# Shaping a nanobody against an ArsR/SmtB family transcription factor

The target, an ArsR/SmtB family transcription factor: MPKSAVLEVENTITDELVEEIAAVLKALSTPLRLRMVCELCTQPRTVSELIQIVGVRQTLVSQQLATLRELGIIDKRRDGTKMIYRIADENAIKIVSSLCEIYKN

The starting nanobody: QVQLVESGGGLVQPGGSLRLSCAASGFTQTIIAMGWYRQAPGKQRELVARFILGALTDYADSVKGRFTISGDNAKNTVYLQMNSLKPEDTAVYYCNAYVYVRSWSDDDYTYWGQGTQVTVSS

Here is the predicted structure of the unmutated complex.
């Protein structure tokens, strides 16, 4: 466990926590990245599948994947000749789930 | 121990209705999606409906307007209401769960029920 669990972090809003939350919200604040995260929540997907779903050029999709991976929101692994992506951050899943609950109709 | 338990299958006449349920138990991890796939004899398993992130729904085109998926998040249970059933809906219906795992492999993040038979016959 990180040392923050010893420091009673459950009731304290630290600068580190604020920065972490803000970074996640910023990563999800563009429609393209939010759509990609939502699609990755439904199942792991290849780059080709994401390109087909979101309908934009490959270089833009790759840039968004790199951004999300840098933030730890997604990870990837090799499956033969293809790369597969999935949601790696359980908190991002919970955030997206809460947003879906709020906006569902 | 992790389980998906389906119920509600059976024999029904064309135009009839059935309600399937699937209860998840023993999961310690976040369930991202639960849903239903079906497989008719000699055919590949196909998506029917998914209940995603506790709120969103996704349907195969062939069942839109006739089938409704819903969930009870407190019970980790999803329901498939099947109305206006047709002979082509005859299949084994399998519950599926997609879960978050910290370190992934294909076998660790999806779970399947044993299946329940739905038969639509006059």
């Amino acid at each position: 466990m990180p040392k923050s669990a010893v420091l009673e972090v459950e009731n304290t809003i630290t600068d580190e926590l604020v920065e972490e939350i803000a970074a996640v919200l910023k990563a999800l604040s563009t429609p393209l990245r939010l759509r990609m995260v939502c699609e990755l929540c439904t199942q792991p997907r290849t780059v080709s599948e994401l390109i087909q779903i979101v309908g934009v050029r490959q270089t833009l999709v790759s840039q968004q994947l790199a951004t999300l991976r840098e933030l730890g929101i997604i990870d990837k692994r090799r499956d033969g000749t293809k790369m597969i992506y999935r949601i790696a951050d359980e908190n991002a899943i919970k955030i997206v789930s809460s947003l879906c609950e709020i906006y569902k109709n | 121990q992790v389980q998906l338990v389906e119920s509600g299958g059976g024999l029904v006449q064309p135009g009839g209705s059935l309600r399937l349920s699937c209860a998840a138990s023993g999961f310690t991890q976040t369930i991202i999606a639960m849903g239903w796939y079906r497989q008719a004899p000699g055919k590949q398993r196909e998506l029917v409906a998914r209940f995603i992130l506790g709120a969103l729904t996704d349907y195969a085109d062939s069942v839109k307007g006739r089938f409704t998926i819903s969930g009870d998040n407190a019970k980790n249970t999803v329901y498939l209401q099947m109305n206006s059933l047709k002979p082509e809906d005859t299949a084994v219906y399998y519950c599926n769960a997609y879960v978050y795992v910290r370190s992934w492999s294909d076998d660790d993040y999806t779970y399947w029920g044993q299946g329940t038979q739905v038969t639509v016959s006059s």

Residues are numbered sequentially along each chain, not by an antibody scheme. Every structure and binding effect here is a computed estimate, not a measurement.

The nanobody starts with all three binding loops on the target. In CDR1, T30 and I32 meet target C41, E90 and I93. CDR2 reaches target C41 to Q43 and the helix carrying S97 and C100. In CDR3, Y98 lies against target T42 to P44, Y100 against target A88, E90 and I93, and W104 across target strands D75 to R77 and I84 to R86. Each mutant is made from the incumbent, the best design so far, and compared with it.

## 1. R50->L/L53->V/Y98->R

Is R50->L/L53->V/Y98->R likely to make the binder stickier? No, it is predicted to be far less sticky.

The mutant has no reliable pose, so explanations are guesses. Leucine cannot reproduce R50's hydrogen bonds to target T42 and Q43, valine has less reach toward target C41, and arginine replaces the ring lying against target T42 to P44.

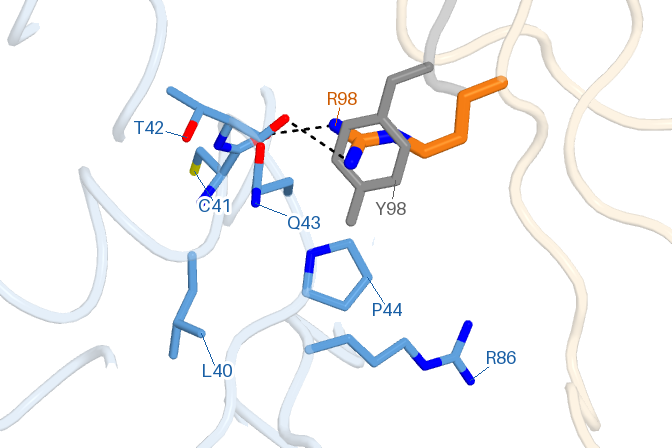
Y98->R beside target L40 to P44 and R86, with the old side chain gray, the new one orange and target residues blue. These views use one predicted model apiece and draw its polar contacts as dashes; the text counts only contacts that most of the models share.

## 2. L56->F/V101->L/R102->I

L56->F/V101->L/R102->I: keep or toss? Toss; predicted binding worsens greatly.

In the incumbent, L56 touches target C100, while V101 and R102 hydrogen-bond through their backbones to target R86. The new side chains might disturb that arrangement, but the mutant's placement is too uncertain to tell.

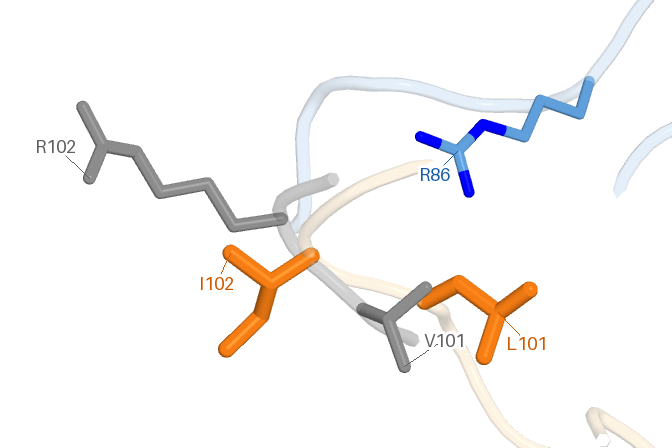
V101->L/R102->I beside target R86.

## 3. R50->T/Y100->F/T110->A

Which direction does binding move with R50->T/Y100->F/T110->A? Upward, in the prediction, and this mutant becomes the incumbent.

T50 gives up arginine's hydrogen bonds but removes a positive charge near target R45. F100 loses the hydrogen bond to target A88's backbone, yet keeps the ring's packing and adds target D89. Position 110 makes no lasting contact either way. Elsewhere, I52 gains target C41, L53 gains target V96, and Y98 hydrogen-bonds to target L40's backbone. Better packing and less repulsion may both contribute.

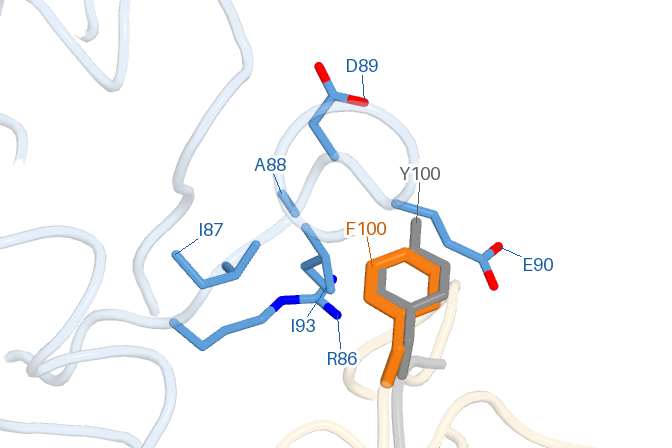
Y100->F beside target R86 to E90 and I93.

## 4. L53->H/V101->A/S103->M

Should L53->H/V101->A/S103->M make the binder stickier? No, a weaker hold is expected.

L53 rests against target C41, V96 and S97; histidine keeps only the S97 packing. Y98's bond to target L40 also goes, although L56 gains target C38. Contacts at binder positions 101 and 103 are unchanged, which casts suspicion on the polar histidine in a largely nonpolar spot.

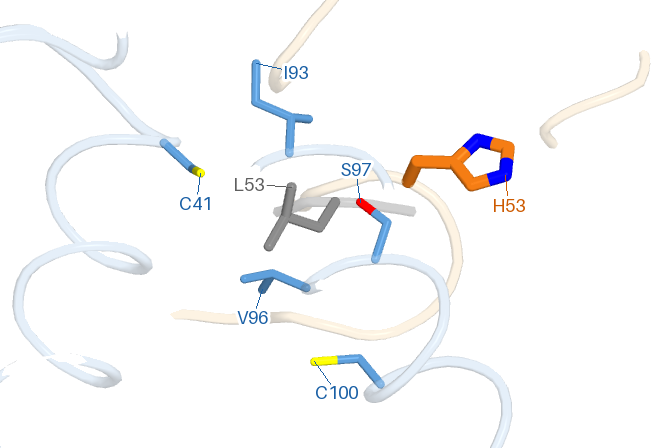
L53->H among target C41, I93, V96, S97 and C100.

## 5. A33->R/L53->W/V101->I

Keep or toss A33->R/L53->W/V101->I? Toss; computed binding is far worse.

No dependable complex emerges. A33 only grazes target C41 and T42, and L53 already sits against that cysteine, so much larger side chains at both positions may crowd the interface.

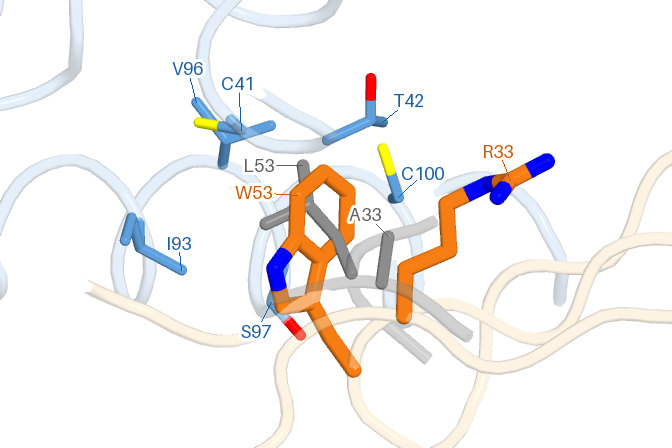
A33->R/L53->W near target C41, T42, V96 and S97.

## 6. T50->R

Which way does binding move with T50->R? Downward, by prediction.

Threonine only brushes target T42. Arginine restores a hydrogen bond to target Q43, but also the like charge near target R45. Meanwhile I52 loses target C41, and Y98 loses its bond to target L40. In this background, arginine's charge or bulk seems to cost more than its hydrogen bond earns.

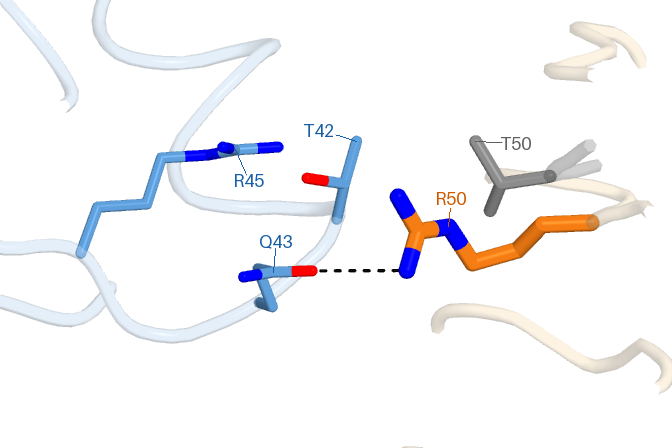
T50->R beside target T42, Q43 and R45.

## 7. V101->T/R102->S/A110->T

Is V101->T/R102->S/A110->T likely to tighten the grip? No, the modelled grip loosens.

T101 loses its backbone bond to target R86, while S102 keeps one and S103 gains one; position 110 stays uninvolved. Framework N73 gains a hydrogen bond to target E101, but I52 loses target C41 and Y98 its bond to target L40. The binder may have shifted, though no single mutation can be blamed.

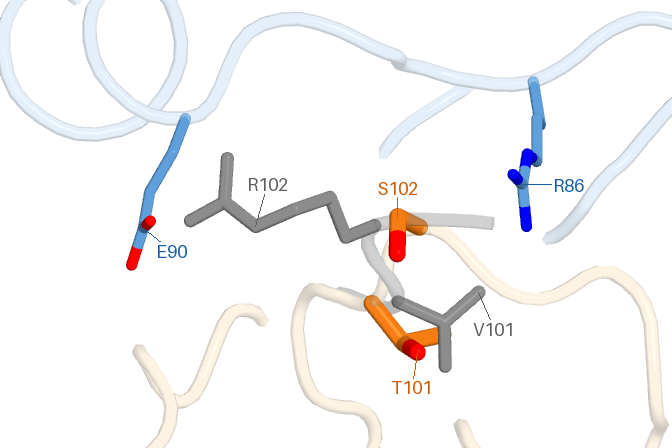
V101->T/R102->S near target R86 and E90.

## 8. L53->I/Y98->Q/R102->G

L53->I/Y98->Q/R102->G: worth keeping, binding-wise? No; predicted binding falls steeply.

The mutant cannot be placed with confidence. Isoleucine branches differently from the leucine facing target C41 and V96, glutamine lacks Y98's broad ring, and glycine may loosen the backbone that meets target R86. Any of these could matter.

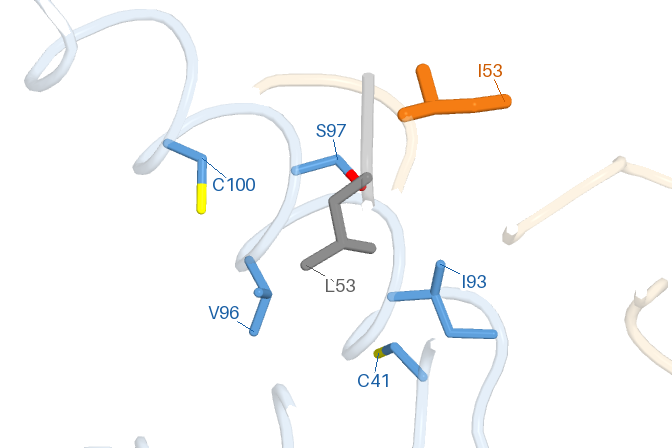
L53->I among target C41, I93, V96, S97 and C100.

## 9. L56->S/F100->L/D107->L

Where does binding go with L56->S/F100->L/D107->L? Far downward, as computed.

There is no trustworthy pose to inspect. D107 has no regular target partner, so the likelier causes are shrinking L56, which touches target C100, and removing F100's ring from target A88 to E90 and I93.

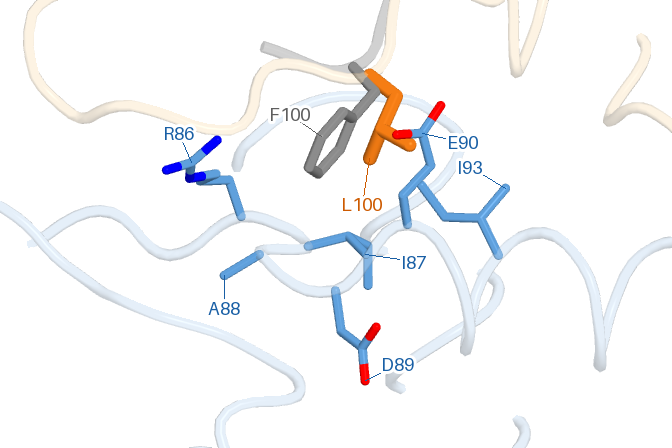
F100->L, laid onto the earlier design's pose, beside target R86 to E90 and I93.

## 10. Y98->H

Is Y98->H likely to make the binder stickier? No, it is predicted to be less sticky.

Tyrosine covers target C41 to P44 and hydrogen-bonds to target L40's backbone; histidine holds no persistent contact. I52 and L53 also lose packing, and new hydrogen bonds from T30 and N73 to target E90 and E101 apparently cannot compensate. The smaller, more polar ring seems unable to fill tyrosine's place.

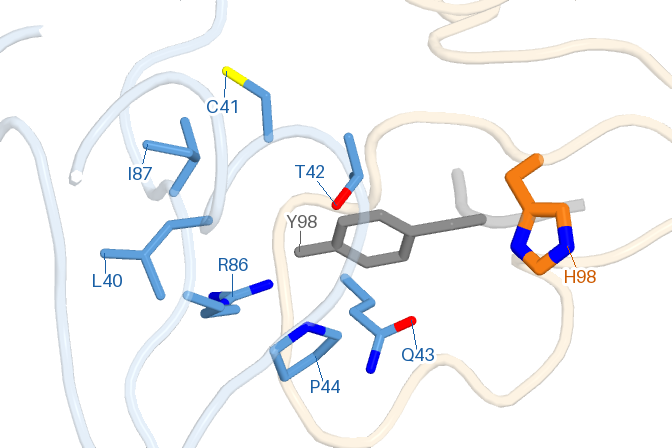
Y98->H beside target L40 to P44, R86 and I87.

## 11. I32->P/T50->R/R102->S

I32->P/T50->R/R102->S: keep or toss? Keep; predicted binding improves, and all three enter the incumbent.

P32 retains isoleucine's packing against target C41 and I93. R50 hydrogen-bonds to target T42, still near target R45, and S102 only skims target R86 here. T30 gains a backbone bond to target E90, A33 meets target T42, and L53 reaches target C38. Lost are I52's contact with target C41 and the bonds from L53 and Y98 to target S97 and L40.

T50->R and R102->S each appear in an earlier losing mutant, so proline may be helping by stiffening CDR1, but its effect is not isolated.

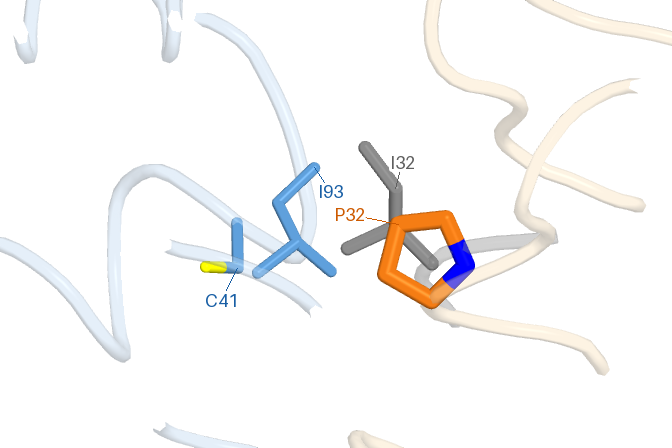
I32->P beside target C41 and I93.

## 12. I52->F

Which direction does binding take with I52->F? Upward, as modelled, so F52 joins the incumbent.

Both side chains lie against target T42. With phenylalanine, R50 also packs against that threonine, while L53 loses target C100. The broader ring plausibly helps CDR2 enclose target T42 more fully.

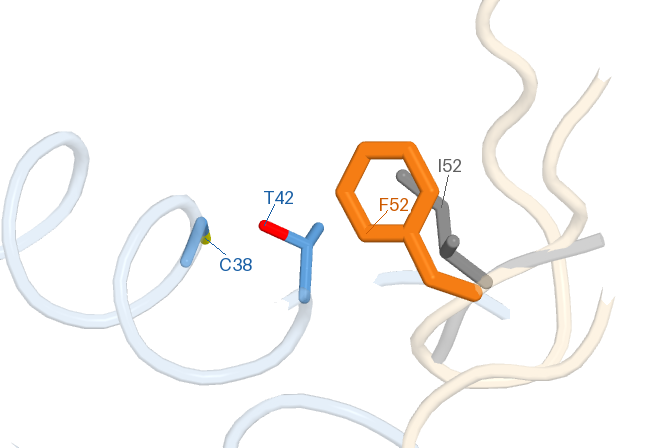
I52->F beside target C38 and T42.

## 13. L53->F/F100->L/W104->Y

Should L53->F/F100->L/W104->Y give a stickier binder? No, it is expected to be much less sticky.

The complex is too uncertain to read, but three well-packed side chains change shape together. Among them, W104 spans the target's strands and hydrogen-bonds to target D75, a fit that the smaller tyrosine may not reproduce.

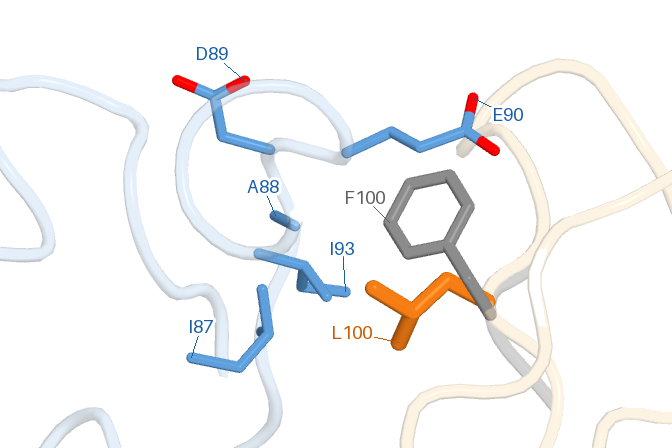
F100->L, laid onto the earlier design's pose, beside target I87 to E90 and I93.

## 14. G54->Y/F100->N/Y109->A

Keep or toss G54->Y/F100->N/Y109->A? Toss; computed binding worsens sharply.

Position 54 merely trades a glancing contact with target E101 for one with target S97. N100 hydrogen-bonds to target I87's backbone but gives up target A88 to E90, and A109 loses tyrosine's contact with target P44. P32 and R50 lose contacts too. The new hydrogen bond appears a poor exchange for aromatic packing.

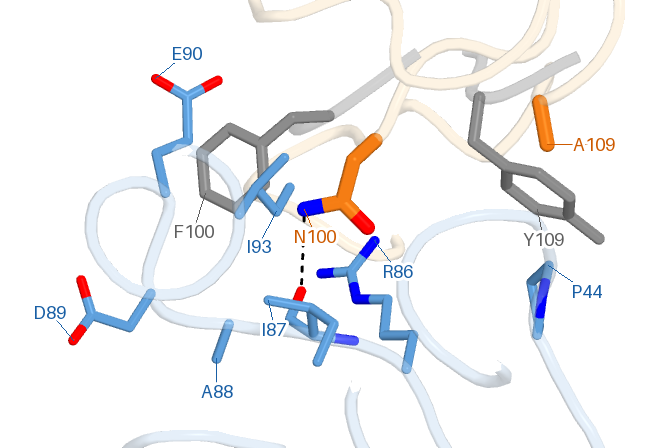
F100->N/Y109->A near target P44, R86 to E90 and I93.

## 15. Y98->R

Which way does Y98->R move binding? Downward, the prediction says.

Where tyrosine lies along target C41 to P44, arginine scarcely reaches target T42 and Q43. R50 loses its hold on those same two residues, although T30 and F100 gain packing elsewhere. A flexible, charged chain seems a poor substitute for the flat ring.

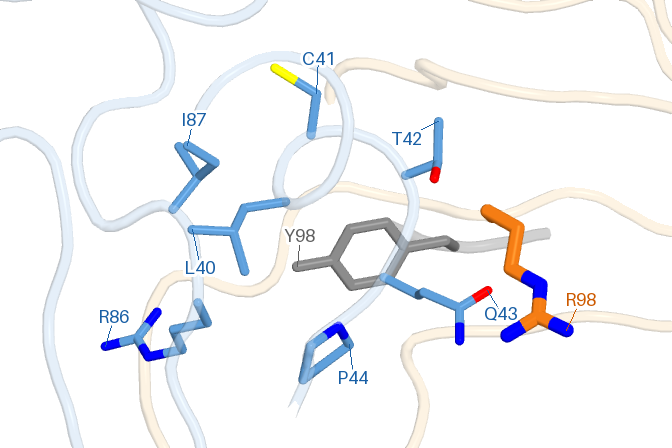
Y98->R beside target L40 to P44, R86 and I87.

## 16. Q29->T/L53->M/Y98->K

Is Q29->T/L53->M/Y98->K likely to add stickiness? No, predicted binding is far weaker.

Position 29 stays at the fringe of target E90. M53 remains well packed, exchanging target S97 for target T42 and I93. K98 repeats arginine's pattern: the ring's packing vanishes, and R50 lets go of target T42 and Q43. Lysine is therefore a suspect, though the other mutations may deepen the loss.

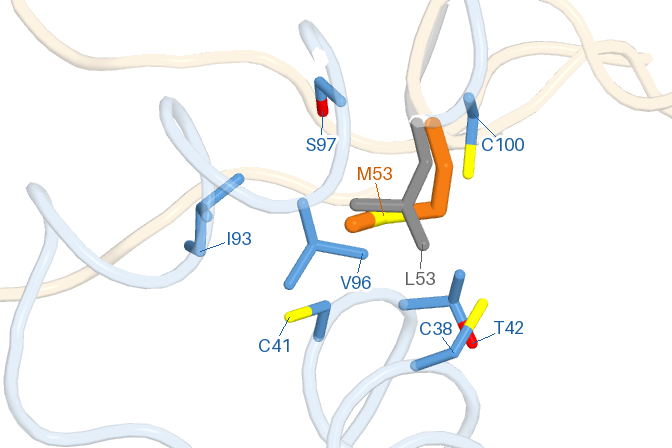
L53->M among target C38, C41, T42, I93, V96 and S97.

## 17. T30->V/L53->D/Y98->H

T30->V/L53->D/Y98->H: keep or toss? Toss; modelled binding is much worse.

No convincing pose results. Valine lacks the hydroxyl that T30 offers target E90, aspartate would bring a charge against target C38, C41 and V96, and Y98->H has already lost on its own. These costs may add up.

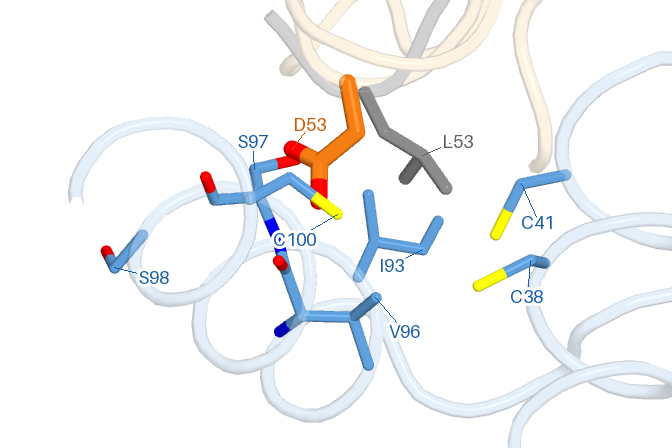
L53->D, laid onto the earlier design's pose, near target C38, C41, V96 and S97.

## 18. Q29->H/Y98->M/W104->E

Where does Q29->H/Y98->M/W104->E send binding? Far downward, by prediction.

H29 gains a hydrogen bond to target E90, and M98 keeps target T42 to P44 while losing C41. E104, however, retains none of tryptophan's strand contacts, and the bonds from V101 and N73 to target R86 and E101 disappear. Replacing a large ring with an acid near target D75 is a plausible cause, though untested alone.

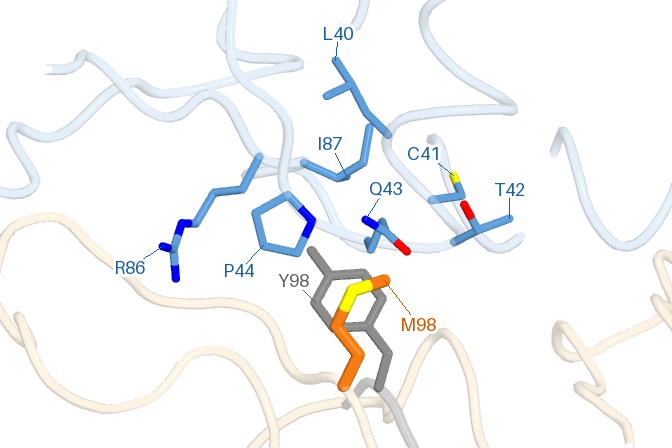
Y98->M beside target L40 to P44, R86 and I87.

## What this target wants

The best design is mutant 12, which differs from the start by I32->P/I52->F/Y100->F/R102->S/T110->A and is predicted to bind far better.

Its sequence: QVQLVESGGGLVQPGGSLRLSCAASGFTQTIPAMGWYRQAPGKQRELVARFFLGALTDYADSVKGRFTISGDNAKNTVYLQMNSLKPEDTAVYYCNAYVFVSSWSDDDYAYWGQGTQVTVSS

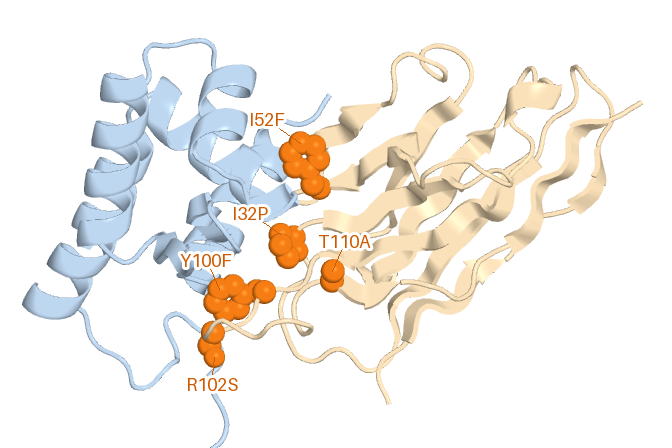
The final complex, with the target pale blue, the binder pale orange and side chains that differ from the start as orange spheres.

The predictions favor aromatic side chains across this site: F52 on target T42, Y98 along target C41 to P44, F100 against target A88 to E90 and I93, and W104 across the target's strands. Single mutations support F52 and Y98; the case for F100 and W104 rests on contacts and combined mutations. Leucine looks well suited to binder position 53, against target C38, C41, V96 and S97. Every mutant replacing it loses, though none changes it alone.

Around this core, P32 packs against target C41 and I93, L56 against target C100, and Y109 against target P44. Polar links complete the final model: T30 to target E90, N73 to target E101, a salt bridge from D106 to target R77, and the backbones of V101 and S102 to target R86. Whether arginine suits binder position 50 appears to depend on the rest of the design.

The predictions argue against trading the rings for smaller or charged side chains, putting polar or bulky residues at binder position 53, and giving up broad packing to gain a hydrogen bond.